Student: The target is a LuxR family transcriptional regulator.

Target sequence: MKVILATRNRYLEYGLQQLLKEHSVILAREFFLPENRRYIPDFDESWLIISDGLLGRLMRCMFQGRHFLQLDAELLRDGEQISDAIHNGVWTYNSAARPLTMSEMVVMFGYVYRQSRPCRLASEMGINTKTVNTFLYTGMAKNGLYGVSVRRLVGA

Starting minibinder: SRERQFKLLSALIFEVFKQADEEDQEDLIWYGMKLMMGEFTEEDAVETAKVLARVLKKKNPNNPEIMKILKRFDKAKTLEEMIQVLIEAVLAQQ

A model of the two together, with the target as the first chain:
Amino acid sequence: MKVILATRNRYLEYGLQQLLKEHSVILAREFFLPENRRYIPDFDESWLIISDGLLGRLMRCMFQGRHFLQLDAELLRDGEQISDAIHNGVWTYNSAARPLTMSEMVVMFGYVYRQSRPCRLASEMGINTKTVNTFLYTGMAKNGLYGVSVRRLVGA
Amino acid sequence: SRERQFKLLSALIFEVFKQADEEDQEDLIWYGMKLMMGEFTEEDAVETAKVLARVLKKKNPNNPEIMKILKRFDKAKTLEEMIQVLIEAVLAQQ
């Protein structure tokens, strides 16, 4: 199991790192960067995501098709609470969904969290802008709208 | 309903995306991301419809059937009317 911290509140981030010293903790703001785009997440990995607000919605989109548990960063007070949630929580796994690639997660994170334009992401990743646009498109499609044609939506 | 309108706009984005040039793709990504993240307003829906119409006009400048359909977009008064015109244009391409 790996832990992702995704919050804009640096005091909360630091406090949660202290509560999670016995875990392998990853800071989303340091992990989903262009230089890490070639990383291959283990598909059998379980992800504990501790997040809030906009980052919480973004993490749910990025981890579509993977095995994860999401906790609200603002509600956690101690390590026992976290341990209870890990053991008694309802984990998410949609086996019908295709997981996003690391490249797709990096461009989504950069576009939404860092508010980087596709051309800047392309320059940082060493790829062309058309490829970044494709990764954003496929990332959105994997989040539940791909494969549904206009004809099917208007037809019975 | 508002939910159905947004679902139709999402499907239109995905059908039209590869026809769009790079600048229009960036606009479609912007609105598609707002839609995916649950931050999509009625104003965003109108702007998305305008981008979709622009892409279809650029792609079909010499198709009189499609351009006649798209001329009705310029006269549309509601989001519902805009979406109906776009649906007709997309289906006429097929």

Tutor: The structures and binding effects here, however plausible, are predicted rather than measured.

Student: Is the binder's S10W, M36S variant going to bind the target worse?

Tutor: Yes, it is predicted to bind worse. W10 gains contact with target M140, G144 and L145, but serine gives up most of M36's packing against target C61, M108, M140 and N143. That loss may outweigh the gain. The starting design remains our reference, the best so far.

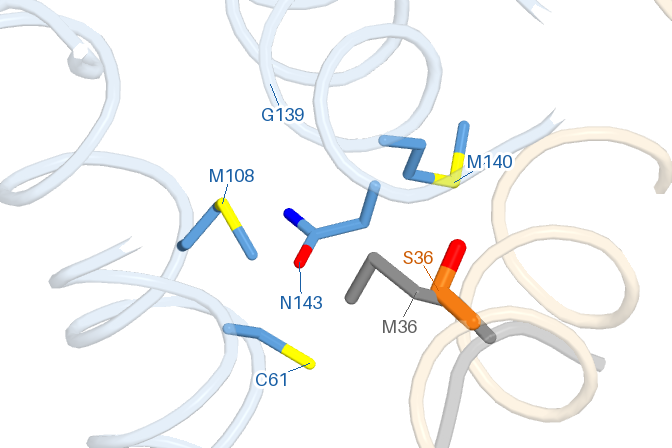
Binder M36S, with the old side chain gray, the new one orange, and target residues including C61, M108, M140 and N143 blue. Dashes in these pictures mark polar contacts in a single prediction; only those that persist from model to model count as bonds in the text.

Student: Would you expect F17L with I29V to help the binder engage the target?

Tutor: No, they should hinder engagement severely. L17 keeps target Y137 but loses N133, while V29 keeps target L136 and trades Y111 and N133 for M140. Binder Q25 also loses its hydrogen bond to N133, so the smaller side chains seem to leave that patch poorly covered.

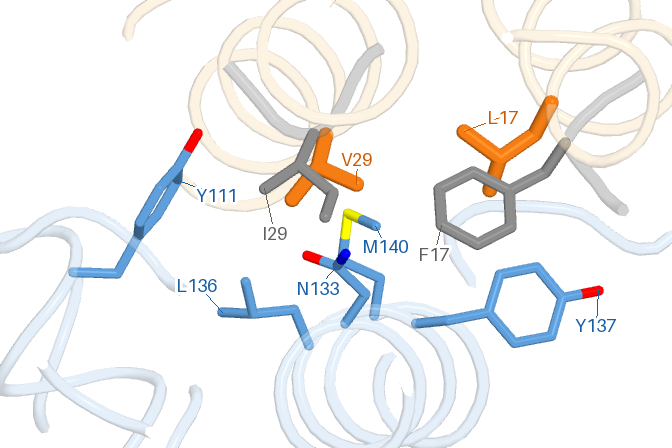
Binder F17L and I29V beside target Y111, N133, L136, Y137 and M140.

Student: Would E15W with E26F loosen the binder's hold?

Tutor: Yes, the predicted hold loosens greatly. F26 adds target Y111 and R117 to the existing P118 contact, but W15 loses glutamate's contact with target S149 and its hydrogen bond to the V150 backbone. Extra aromatic surface may be a poor exchange for a well-placed polar group.

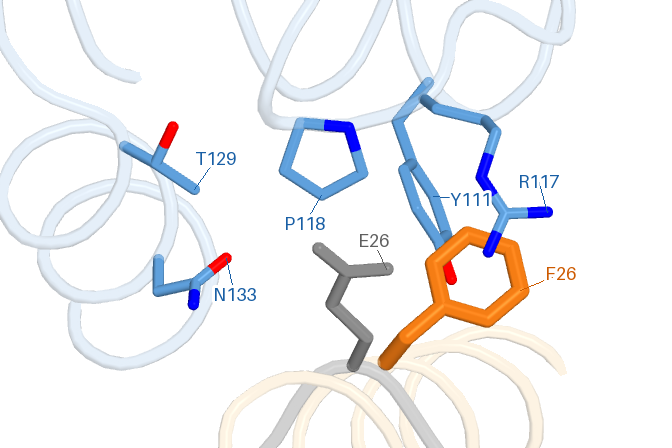
Binder E26F beside target Y111, R117 and P118.

Student: How do you rate A11S with M37K for binding?

Tutor: Harmful, the prediction says. S11 gains a hydrogen bond to the backbone of target V148. However, M37 rests against target R57, L58 and V112, whereas lysine only grazes R57. A positive charge probably suits neither that arginine nor its hydrophobic neighbours.

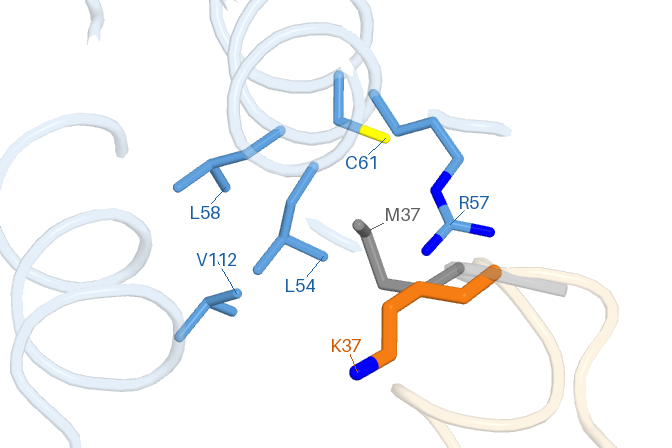
Binder M37K beside target R57, L58 and V112.

Student: Is the E26I, L91V variant going to bind worse?

Tutor: Yes, modelled binding is worse. V91 still meets target R151, as leucine does, but I26 only brushes target P118, where glutamate sits snugly. A branched side chain may fit there less well, though either mutation could be responsible.

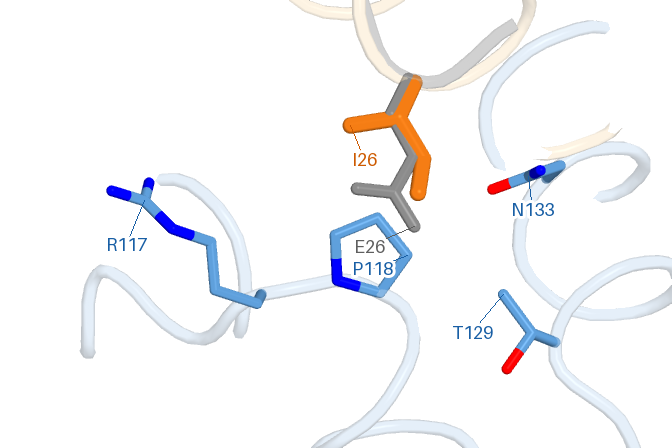
Binder E26I beside target R117, P118, T129 and N133.

Student: Should M36V with M37E help engagement?

Tutor: No, they are expected to hinder it badly. V36 retains target M140 and N143 but no longer reaches C61 or M108. E37 loses methionine's packing and its backbone hydrogen bond to target R57. Even a charge complementary to arginine seems no substitute for hydrophobic reach.

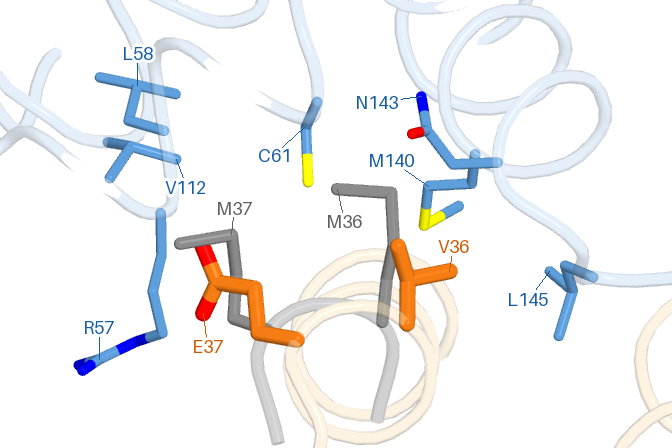
Binder M36V and M37E beside target R57, L58, C61, V112, M140 and N143.

Student: Would you expect K18H with W30E to loosen the hold?

Tutor: No, the predicted hold tightens, and this becomes the reference. H18 lies against target Y137, which lysine hardly reaches, while E30 gives up most of tryptophan's contact with target Y111. The new ring contact may help, but hydrogen bonds shift elsewhere too, and neither mutation can take sole credit.

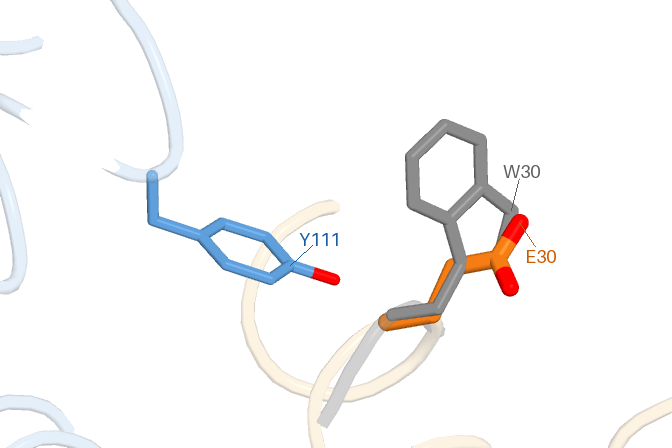
Binder W30E beside target Y111.

Student: Rate F14Y with F17I as a change to binding.

Tutor: Very harmful, by prediction. F14 contacts target Y137, M140, A141, L145 and Y146; tyrosine keeps only Y137 and Y146, perhaps because its hydroxyl fits poorly among nonpolar groups. I17 loses target N133, as leucine does in the earlier round.

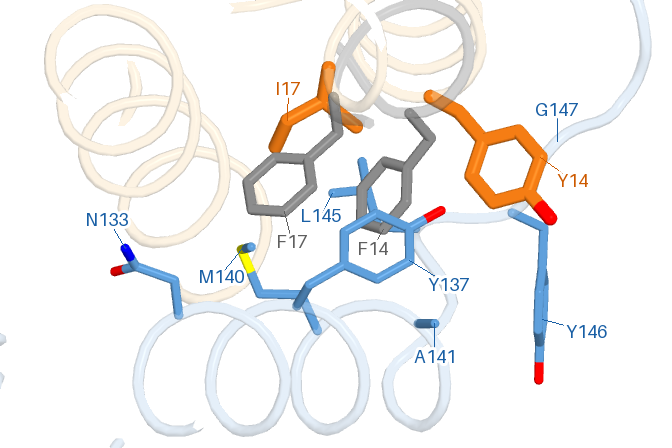
Binder F14Y and F17I beside target N133, Y137, M140, A141, L145 and Y146.

Student: Will the L12M, M33F variant bind worse?

Tutor: No, it is predicted to bind better, and both mutations join the reference. F33 keeps methionine's contacts with target M108, Y111 and M140 and adds V112 and L136, suggesting that the ring fills this hydrophobic hollow more fully. M12 has less contact with target V150 than leucine does, but binder E15 gains a hydrogen bond there and binder V90 gains a contact.

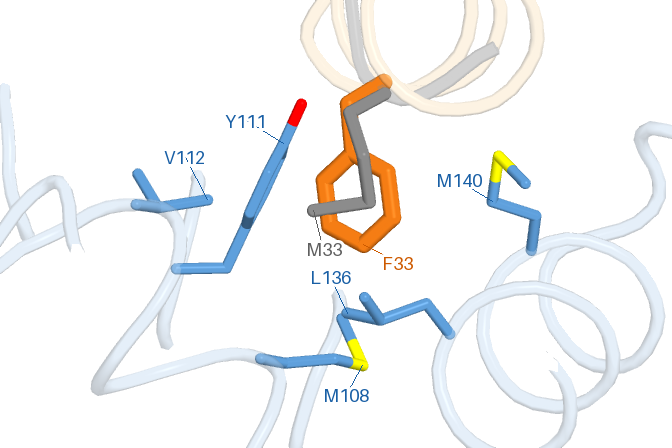
Binder M33F beside target M108, Y111, V112, L136 and M140.

Student: Would F17A with I29H help the binder engage?

Tutor: No, they should hinder it greatly. The variant cannot be placed reliably on the target, so its contacts are unknown. Plausibly, alanine removes the ring covering target N133 and Y137, while histidine brings polarity to where I29 meets target Y111 and L136.

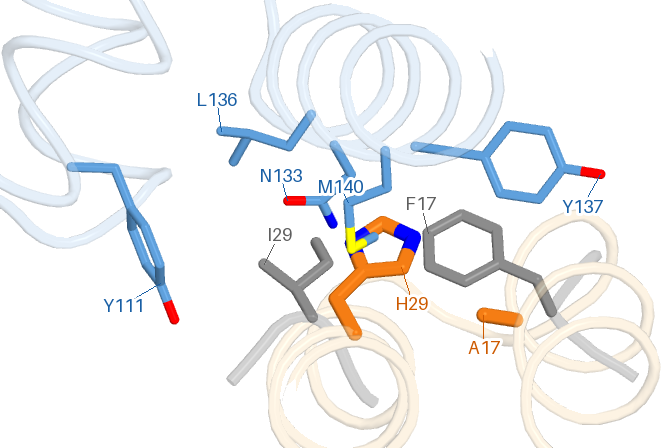
Binder F17A and I29H, laid onto the reference pose, beside target Y111, N133, L136 and Y137.

Student: Do you expect I29Y with M36R to loosen the hold?

Tutor: Yes, the computed hold is far looser, again without a trustworthy bound arrangement. Tyrosine may crowd isoleucine's site, and arginine would put a charge into the largely nonpolar patch around target C61, M140 and L145.

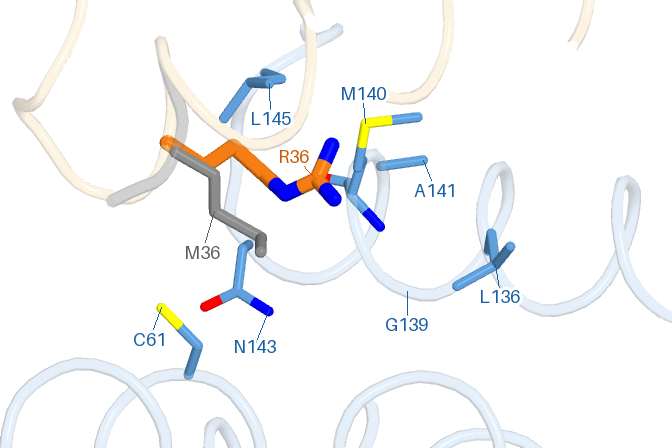
Binder M36R, laid onto the reference pose, beside target C61, M140, N143 and L145.

Student: What is your rating of E30Q with L35F?

Tutor: Most likely harmful to predicted binding. Q30 preserves the backbone hydrogen bond to target Y111, and F35 makes fuller contact with target L145 than leucine does. The contacts do not explain this decline.

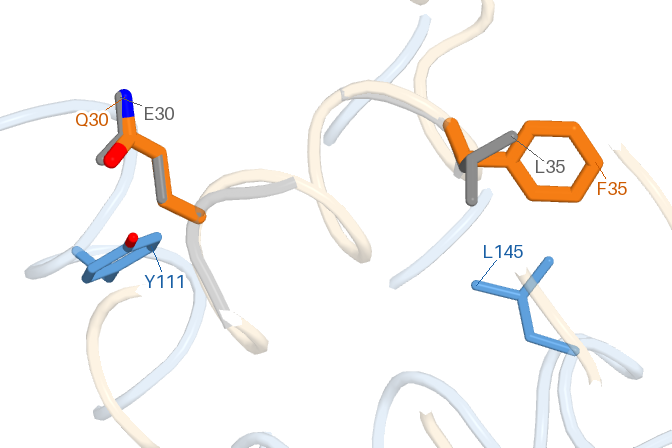
Binder E30Q and L35F beside target Y111 and L145.

Student: Is the E15K, E22K variant going to bind worse?

Tutor: Yes, far worse in the prediction. K15 loses glutamate's contacts with target S149 and V150, and K22 leaves target T129. Glutamate can accept a hydrogen bond from the V150 backbone and lysine's side chain cannot, which may explain part of the drop.

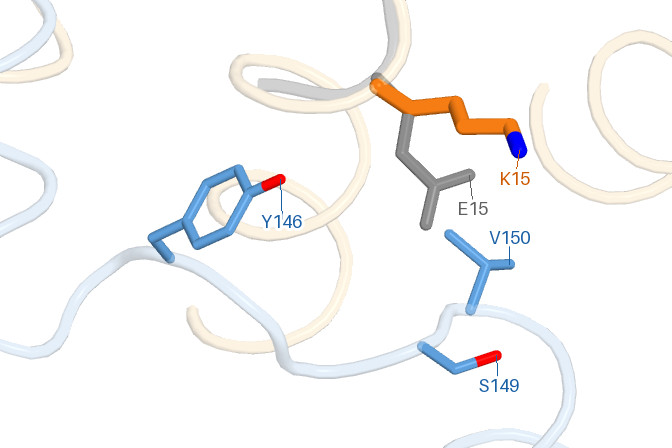
Binder E15K beside target Y146, S149 and V150.

Student: Would you expect F14M with I87V to help engagement?

Tutor: Yes, they should help, and both enter the reference. M14 keeps phenylalanine's contacts, and its backbone gains a hydrogen bond to target Y137. V87 keeps target V150 but loses V154, while binder M12 settles against V150. Flexible methionine may let the first helix seat better, though this round does not isolate it.

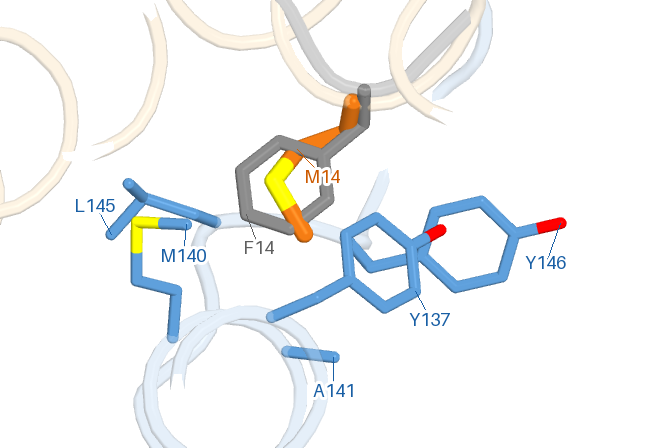
Binder F14M beside target Y137, M140, A141, L145 and Y146.

Student: Would L8I with M36I loosen the hold?

Tutor: No, the modelled hold is about the same, so the reference stays. I8 keeps target L153 and adds V154. I36 loses target M108 but retains C61, M140, N143 and L145, so it seems to supply enough hydrophobic bulk.

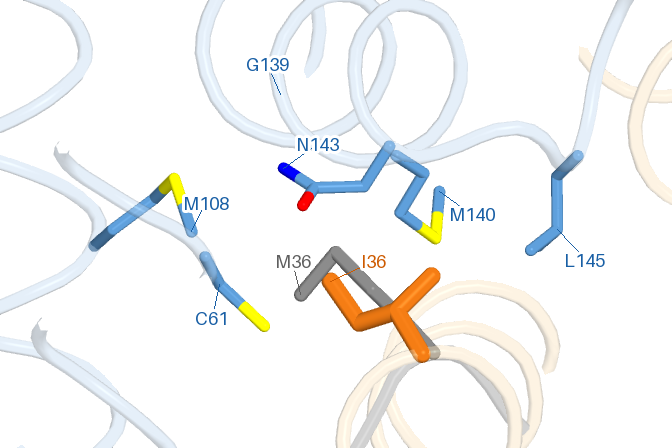
Binder M36I beside target C61, M108, M140, N143 and L145.

Student: How would you rate K7V with E39Q?

Tutor: Neutral for predicted binding, so neither is kept. V7 touches target L153 as lysine does. Q39, in a binder loop, loses the salt bridge to target R57, suggesting that this charge pair contributes little.

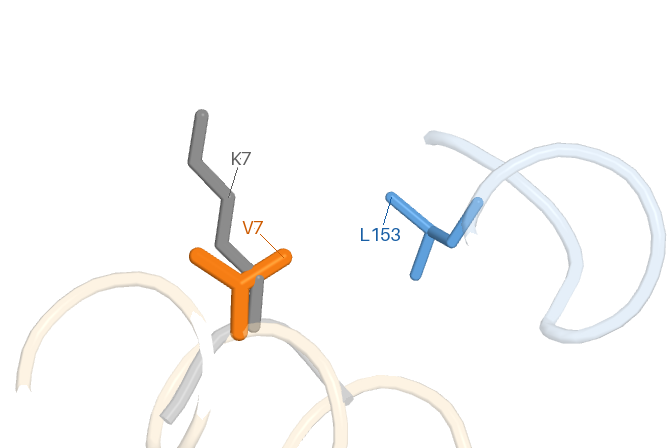
Binder K7V beside target L153.

Student: Which design comes out best overall?

Tutor: The one carrying L12M, F14M, K18H, W30E, M33F and I87V. It is predicted to bind far better than the start, with a confidently modelled interface.

Its sequence: SRERQFKLLSAMIMEVFHQADEEDQEDLIEYGFKLMMGEFTEEDAVETAKVLARVLKKKNPNNPEIMKILKRFDKAKTLEEMIQVLVEAVLAQQ

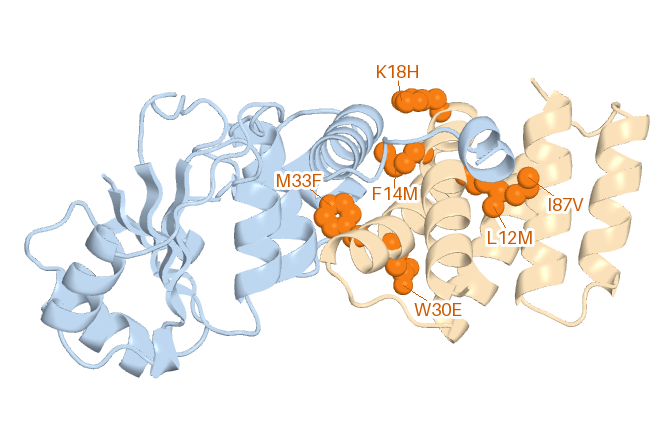
The whole final complex, with the target pale blue, the binder pale orange and the side chains that differ from the start as orange spheres.

Student: What does this target want from a binder?

Tutor: The predictions favor a hydrophobic core on the binder's first two helices, although paired mutations make each preference an inference. On the first, they favor nonpolar M14 against target Y137, M140 and L145, with the F17 and H18 rings on Y137. E15 supplies a hydrogen-bond acceptor for the backbone of target V150.

On the second, they favor I29 beside target N133 and L136, and aromatic F33 among target M108, Y111 and V112. Binder position 36 suits methionine or isoleucine, and 37 suits methionine, which reaches target L58 and V112.

Binder positions 7, 8 and 39 appear more tolerant. The predictions argue against shrinking F17, swapping I29 for valine or a polar ring, adding a hydroxyl to the ring at 14, replacing E15, making 26 hydrophobic, shrinking 36 to serine or valine, or putting a charge at 36 or 37.